# Nanobody mutations at the interface with nuclear transport factor 2

The target is nuclear transport factor 2 from Cyclophyllidea.

Target sequence: MDAYFAAFPNDFDTLGEVFVKTYYEQLQLNRNNVDMALMTYEGTKIQGKQAIAKHFQGLCWTTIAVNVSTCDCQPVDNGYLVFVNGQLKVDNGEQALPFSEFFLLKKVGDRVVILHSMFRLHFHNF

Starting nanobody, numbered sequentially along the chain: QVQLQESGGGLVQPGGSLRLSCAASGTISSLEFAGWYRQAPGKERELVASILSDGLSWYAESVEGRFTISRDNVKNTLYLQMNSLKPEDTAMYYCRDYDTDSWGQGTQVTVSS

Predicted structure:
Amino acid sequence: MDAYFAAFPNDFDTLGEVFVKTYYEQLQLNRNNVDMALMTYEGTKIQGKQAIAKHFQGLCWTTIAVNVSTCDCQPVDNGYLVFVNGQLKVDNGEQALPFSEFFLLKKVGDRVVILHSMFRLHFHNF
Amino acid sequence: QVQLQESGGGLVQPGGSLRLSCAASGTISSLEFAGWYRQAPGKERELVASILSDGLSWYAESVEGRFTISRDNVKNTLYLQMNSLKPEDTAMYYCRDYDTDSWGQGTQVTVSS
């Protein structure tokens, strides 16, 4: 247990913030150019690169604007957990849709890849 | 005030390689958190690669395995090594410093046979 805690990187919060900033920018700029292995969207699991790309195309959203409210990051063995709360607007609408998204990031050599994502809108989560 | 200058663009054949550089100058000279973006004619600017922390980076799916972002802290310079270039990589390439939210002027990369 002690060795596990002593090995934590010093900059995991900053890593999480930069990842989240660039992820939602890419989602807004070119959402089909994001790779991940498994996405859960509103309880539905979407597995694999092609299925996830089809899912993003099928959302019928022409534009997305994201405002991140909180970003929490923790290191794990060979990766990072990132938890986001925020609001999004679609198609230049005025209604902000509150959401949460969770990421599991994996280190592969000197690269970080998105292994998992879980996304929830906060409409009827009770 | 930070000024960013990209260089290293040019014309290259498909399958070729280029190395882009972005030099920062000014009183605050850090590309500690920085990235490369590109904009092709008629398209939105898109993220290519980002430095997330010292030694760790994140890449757009379309360039993963072909491009490598790196940084030289002593020279205050950000690099993008581009290998196995494709015509789809033709774009103006921009560097961005996240701390100051500063952009460079861009360097043109053209991949054509």

All structures and effects described here are computed predictions, and none is confirmed by experiment.

## The CDR2 contact patch

Mutant 1 introduces L52I, S53F and G55E into the binder's CDR2. L52 rests on target L15, V18, F19 and V112, S53 meets target L15, and G55 grazes target D110. The mutations are predicted to make binding much worse, so the starting design remains the running best. No reliable pose emerges. Crowding near target L15 and repulsion from target D110 are both plausible causes.

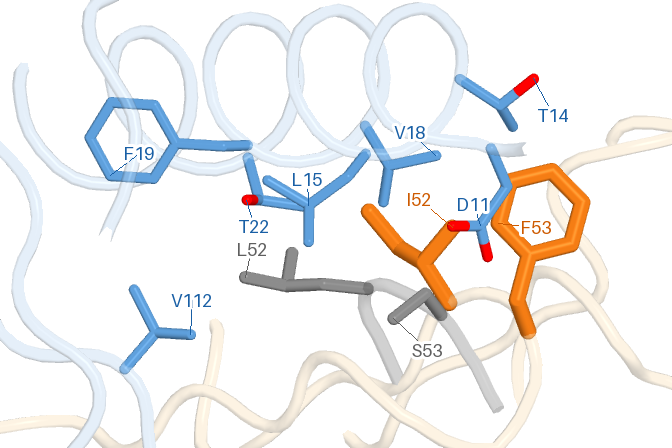
L52I and S53F overlaid on the earlier pose near target L15, V18 and F19, with old side chains gray, new ones orange and target residues blue. Throughout, dashed lines are the polar contacts of just the one model drawn; the description keeps to bonds found in a majority of the models.

Mutant 2 carries L56Q, W58G and Y59H, also in CDR2. L56 lies against target L15, Y80, K107, D110 and V112, W58 covers target F19, T22, Y23 and I114, and Y59 leans on target R111. Predicted affinity is greatly diminished versus the running best. The binder cannot be placed with confidence, perhaps because so much nonpolar surface disappears at once.

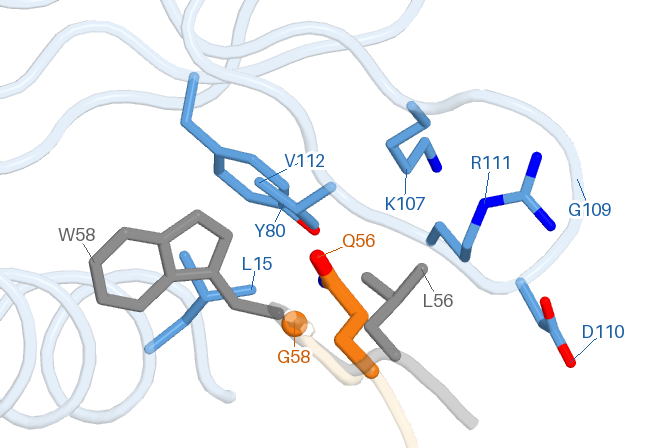
L56Q and W58G overlaid on the earlier pose near target Y80, K107 and V112.

Mutant 3 combines L52V, L56N and W58F, shrinking the side chains that cover target L15, F19 and V112. It is predicted to bind far less strongly than the running best. Its pose is uncertain, and incomplete filling of this hydrophobic patch may be responsible.

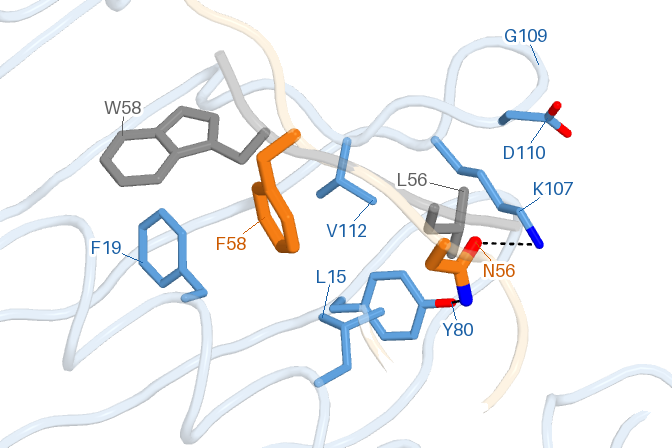
L56N and W58F near target L15, F19 and V112.

Mutant 4 makes F33L, L56G and Y98F. F33 in CDR1 touches target T14 and V18, L56 reaches the target's strands, and Y98 in CDR3 lies on target V18, K21 and T22. Given these mutations, the binder is expected to bind much worse. No dependable complex results. Removing the side chain at 56 is the most drastic change, but its effect is not isolated.

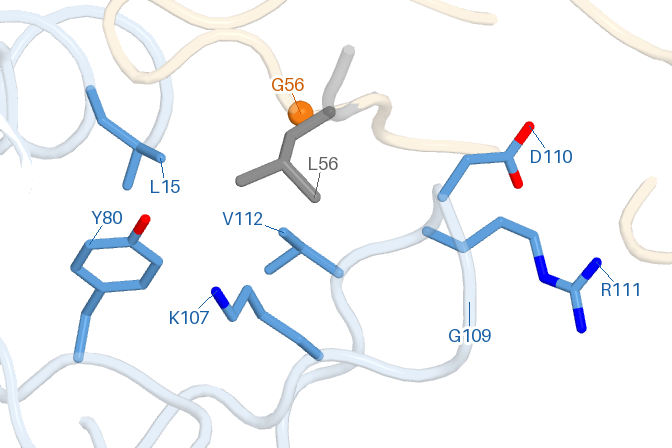
L56G overlaid on the earlier pose near target L15, Y80 and V112.

Mutant 5 pairs G55H with Y59L, at binder positions bordering target D110 and R111 respectively. The modelled complex is far looser than with the running best, and its arrangement is unresolved. Glycine may permit a backbone turn that histidine resists, or target R111 may prefer an aromatic neighbor.

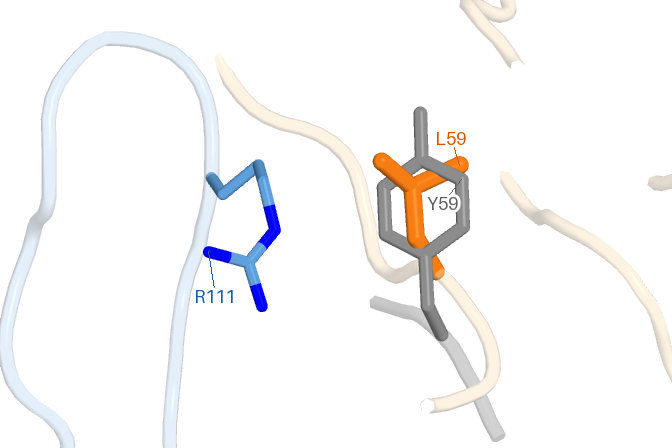
Y59L beside target R111.

Mutant 6 contains S53Y and W58Q. S53 adjoins target L15, and W58 spans the surface around target F19 and I114. The predicted result is a steep decline in binding, without a credible pose. Tyrosine may be too bulky at 53, and glutamine may replace the tryptophan poorly.

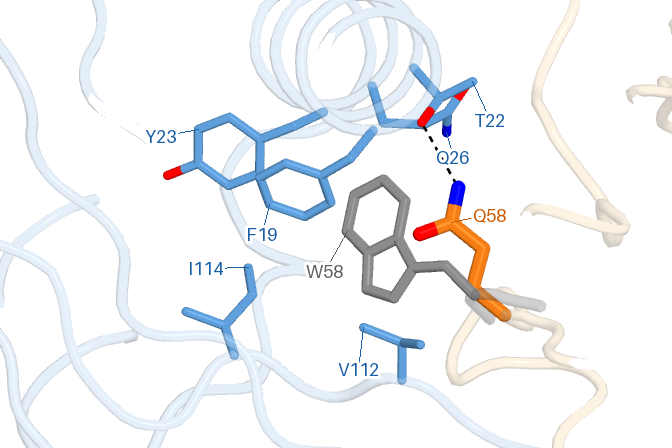
W58Q near target F19, T22, Y23 and I114.

## The target helix around F19 and K21

Mutant 7 introduces W58R, Y98L and D99R. W58 covers target F19, T22, Y23 and I114, Y98 contacts target V18, K21 and T22, and D99 has no consistent partner. These mutations are predicted to make binding much better, and all three enter the running best. R58 rests on target F19, L98 meets target T22 and forms a backbone-mediated hydrogen bond with target K21, and R99 brushes target T14. Binder D101 gains a salt bridge to target K21 and binder Y37 settles against target E25, although binder E46 loses hydrogen bonds. The smaller leucine may let CDR3 sit more favorably on the helix, but no single mutation can be credited.

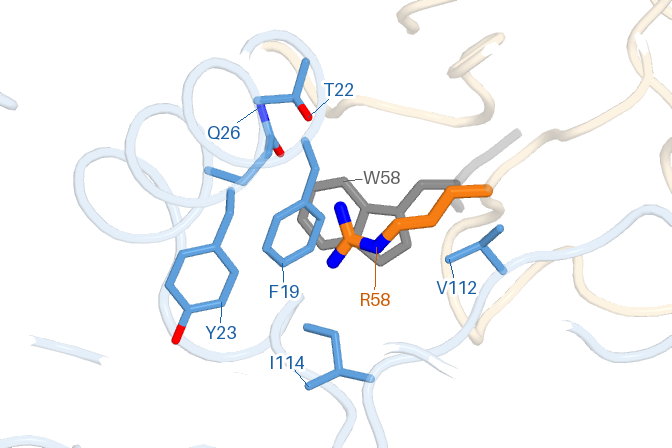
W58R near target F19, T22, Y23 and I114.

Mutant 8 adds E32D, F33Y and L56V. E32 makes no lasting contact, F33 sits on target T14 and V18, and L56 touches target Y80, K107, D110 and V112. Predicted affinity is about that of the running best, and the mutations are not kept. D32 stays unengaged, Y33 preserves the ring's contacts, and V56 meets target L15 and V112. A smaller aliphatic residue appears tolerable at 56 in this combination.

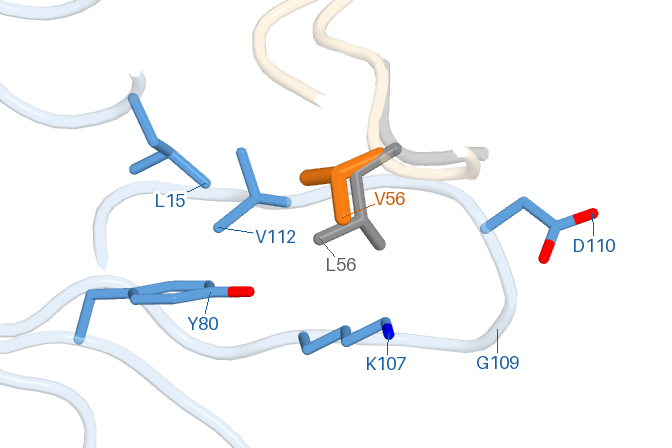
L56V near target L15, Y80 and V112.

Mutant 9 combines the reversion R58W with R96L. R58 contacts target F19, while R96 in CDR3 forms a salt bridge with target E25 near the like-charged target K21. The mutant is predicted to bind far less strongly than the running best. No trustworthy pose is found. Both the lost charge pair and the returning tryptophan could contribute.

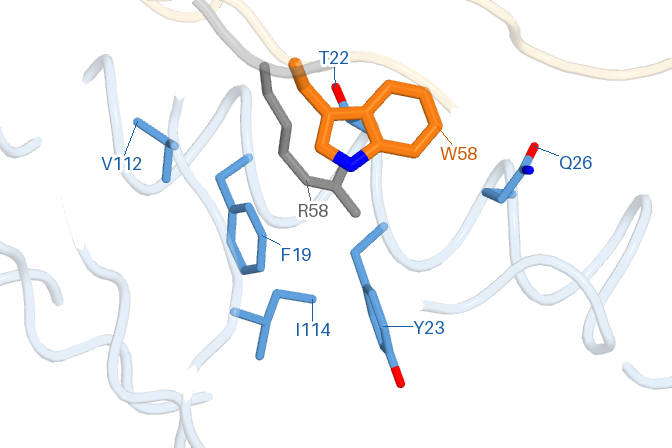
R58W near target F19, T22 and I114.

Mutant 10 makes F33H and R96K, replacing the ring on target T14 and V18 and the arginine paired with target E25. With these mutations, the binder is expected to bind much worse. K96 keeps the salt bridge and H33 extends to target L15, but binder L52 loses target F19 and V112, and binder L56 loses target Y80. Keeping the charge is evidently insufficient here, and looser CDR2 packing may outweigh the new hydrogen bonds from binder D54 and S57.

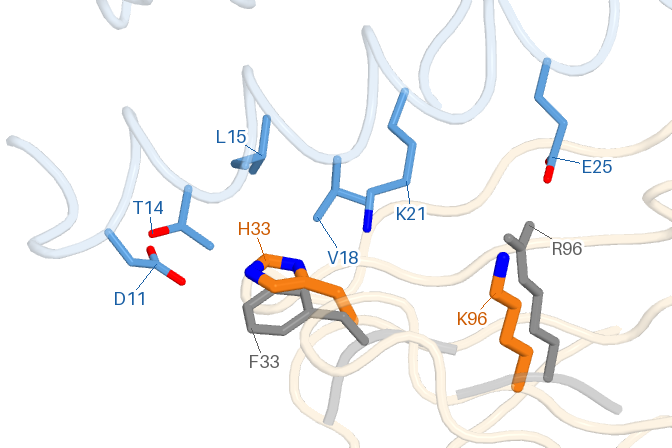
F33H and R96K near target T14, V18, K21 and E25.

## CDR1 and the rim of CDR2

Mutant 11 pairs F33Y with D54K. F33 lies on target T14 and V18, and D54 in CDR2 has no regular target contact. The complex is predicted to be tighter, and this mutant becomes the running best. Y33 keeps the same partners and K54 remains unengaged, so the contacts do not explain the gain. F33Y also occurs in the neutral mutant 8, which hints at a charge effect from D54K without establishing one.

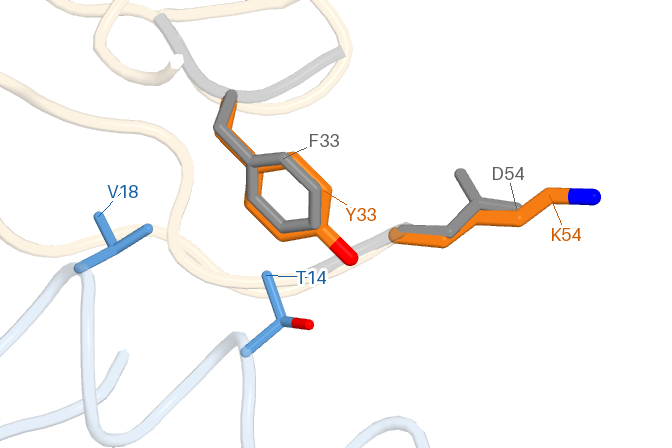
F33Y and D54K, with target T14 and V18.

Mutant 12 carries L52F and G55R. L52 contacts target L15, V18, F19 and V112, and G55 skims target D110. The prediction is essentially no shift in binding, and the running best stands. F52 gives up target V112, R55 only grazes target D110, and binder Y33 gains hydrogen bonds to target D11 and the backbone of target L15. These changes may offset each other. Glycine is thus not indispensable at 55.

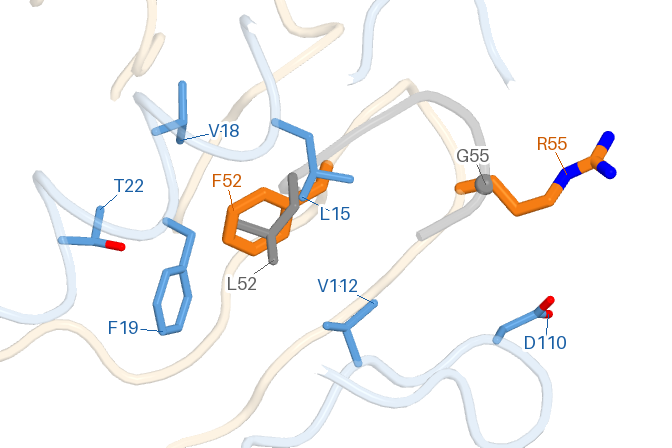
L52F and G55R near target L15, F19 and D110.

Mutant 13 introduces Y33F and R58K. Y33 touches target T14 and V18, and R58 now rests on target F19 and I114. The mutations make predicted binding much worse. The binder adopts a different pose, with F33 on target V18 and K21, and K58 in a salt bridge with target E17. Because an earlier running best accommodates F33, lysine is the likelier cause, perhaps because it lacks arginine's flat guanidinium group for packing.

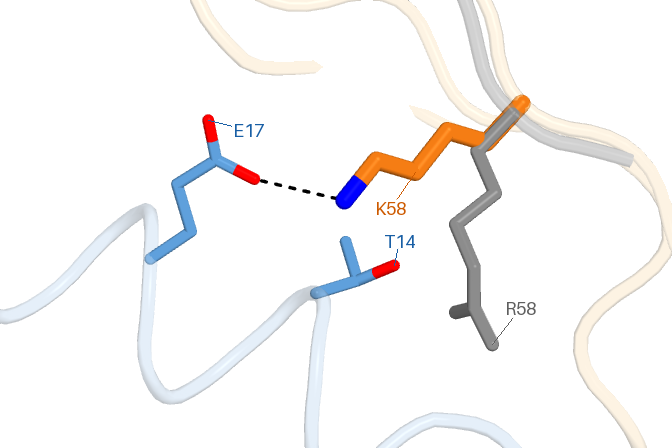
R58K near target T14 and E17, with the old binder overlaid on the new pose.

## CDR3 and the neighboring hydrophobic surface

Mutant 14 contains I51V, R96Y and L98P. I51 in CDR2 is marginally in contact with target V18, R96 pairs with target E25, and L98 engages target K21 and T22. Computed affinity falls sharply relative to the running best. V51 remains marginal, Y96 only brushes target K21 and E25, and P98 touches target K21 and T22 without the hydrogen bond. Binder Y37 also loses its hydrogen bond to target E25. New framework contacts with target L29 apparently cannot offset these polar losses.

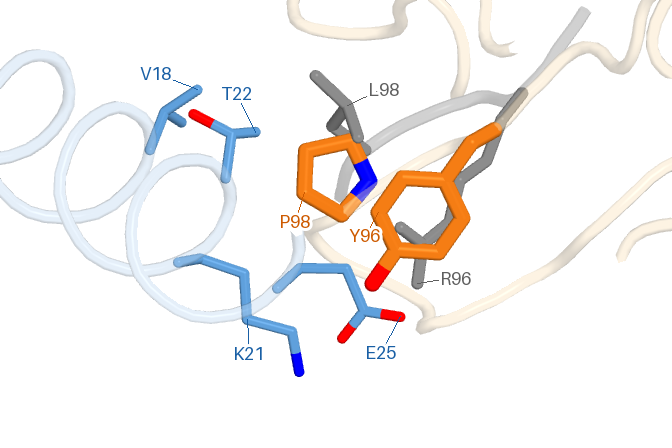
L98P and R96Y near target K21, T22 and E25.

Mutant 15 combines L52F, L56Q and R96I, altering both leucines on target V112 and the arginine at target E25. It is predicted to bind far less strongly than the running best and has no well-defined pose. Since mutant 12 tolerates F52, the polar glutamine and the missing positive charge are more probable explanations.

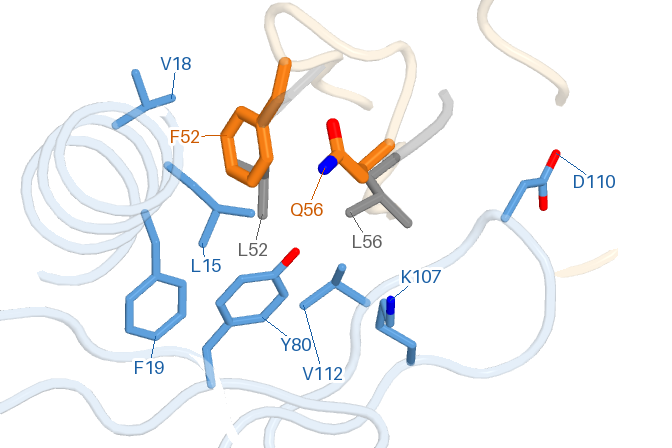
L56Q and L52F overlaid on the earlier pose near target L15, F19 and V112.

Mutant 16 makes Y33Q, L52G and D101G. Y33 and L52 share target V18, and D101 in CDR3 forms the salt bridge with target K21. A binder with these mutations is expected to bind much worse. Its placement is indeterminate, plausibly because hydrophobic packing and a charge pair are removed together.

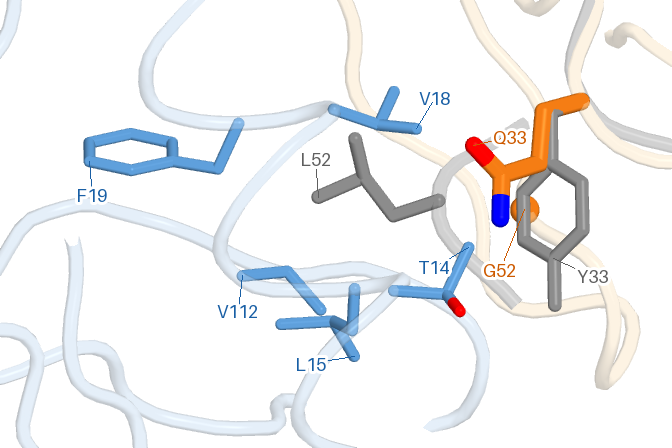
Y33Q and L52G overlaid on the earlier pose near target T14, L15 and V18.

## The surfaces around target T22 and V112

Mutant 17 carries R58F, L98Y and R99D. R58 lies on target F19 and I114, L98 engages target K21 and T22, and R99 skims target T14 and V18. The modelled complex is far looser than with the running best. F58 keeps the arginine's partners, Y98 covers target V18, K21 and T22, and D99 is unengaged. The hydrogen bond at 98 and the salt bridge from binder D101 both disappear, suggesting that the original CDR3 residues suit target K21 less well.

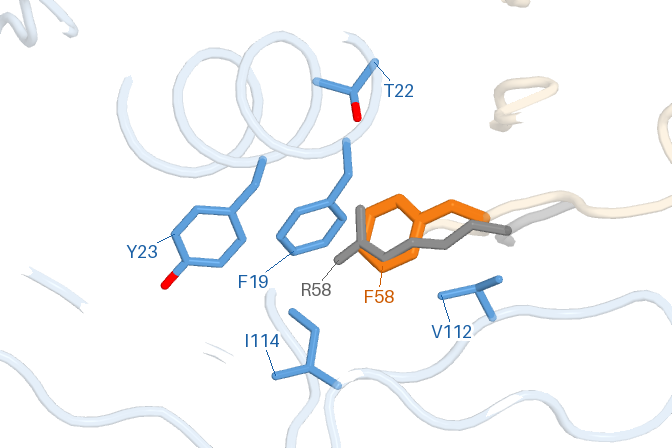
R58F near target F19, Y23 and I114.

Mutant 18 introduces S53T, L56F and Y59F. S53 grazes target D11 and L15, L56 contacts target Y80, K107, D110 and V112, and Y59 meets target R111. A large decline in binding is predicted. T53 rests on target L15 and F59 retains target R111, but F56 loses target Y80 and D110. A rigid ring may fit poorly at 56, although gains elsewhere leave the size of the decline unexplained.

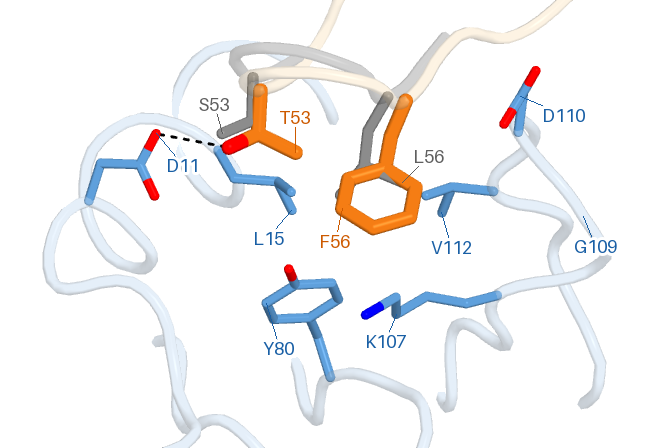
L56F and S53T near target L15, K107 and V112.

Mutant 19 pairs R58E with L98Y, replacing the arginine on target F19 and I114 and the leucine at target K21 and T22. The mutations are predicted to make binding much worse. E58 trades its packing for a hydrogen bond to target T22, and Y98 again covers target V18, K21 and T22. Binder D101 loses target K21, and binder Y37 loses target E25. The recurring loss of the salt bridge suggests that Y98 interferes with it, though the charge reversal may also contribute.

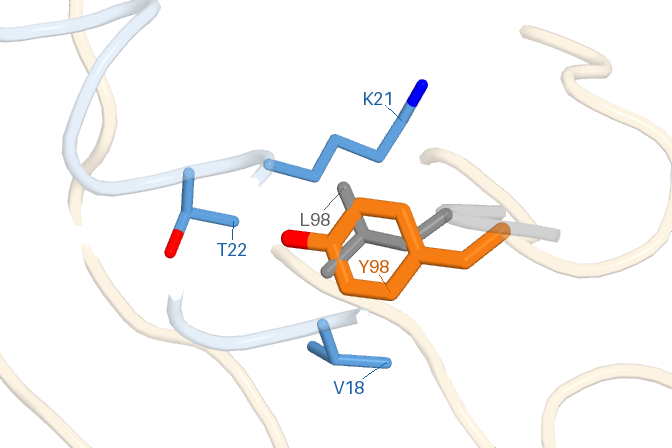
L98Y near target V18, K21 and T22.

## The whole interface

The best design overall is mutant 11, which carries F33Y, D54K, W58R, Y98L and D99R. It has a confidently modelled interface and is predicted to bind far better than the starting nanobody.

Final sequence: QVQLQESGGGLVQPGGSLRLSCAASGTISSLEYAGWYRQAPGKERELVASILSKGLSRYAESVEGRFTISRDNVKNTLYLQMNSLKPEDTAMYYCRDLRTDSWGQGTQVTVSS

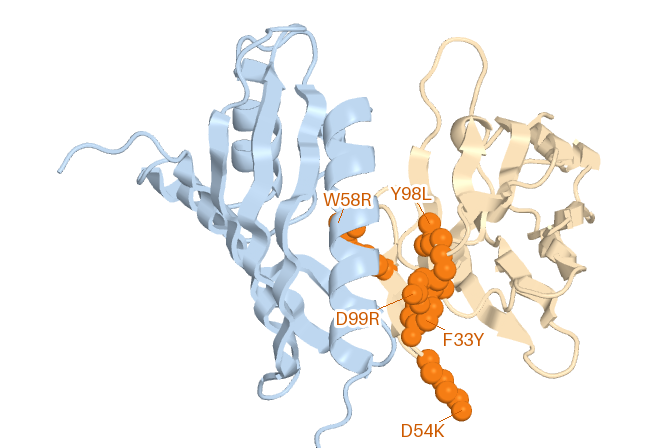
The final complex, with the target pale blue, the binder pale orange and side chains that differ from the start as orange spheres.

## What the target wants from a binder

Every mutant changes several positions, so individual preferences are inferences. Over target T14, L15, V18, F19 and V112, the predictions favor hydrophobic cover from the binder: tyrosine or phenylalanine at 33, leucine or possibly phenylalanine at 52, and leucine or valine at 56. Arginine is favored at 58, against target F19 and I114.

Along the helix, the predictions favor binder R96 and Y37 at target E25, and binder L98 and D101 at target K21. The best design also keeps binder L47 on target T22 and Q26, backbone hydrogen bonds from binder S57 to target D110 and V112, binder Y59 and E64 at target R111, and binder E61 at target K49. Binder K54 and R99 accompany the predicted gains with little direct contact.

The predictions argue against glycine at 52, against glycine, polar or aromatic residues at 56, and against large rings at 53. They also disfavor restoring tyrosine at 98 or replacing the arginine at 58 or 96, even with lysine.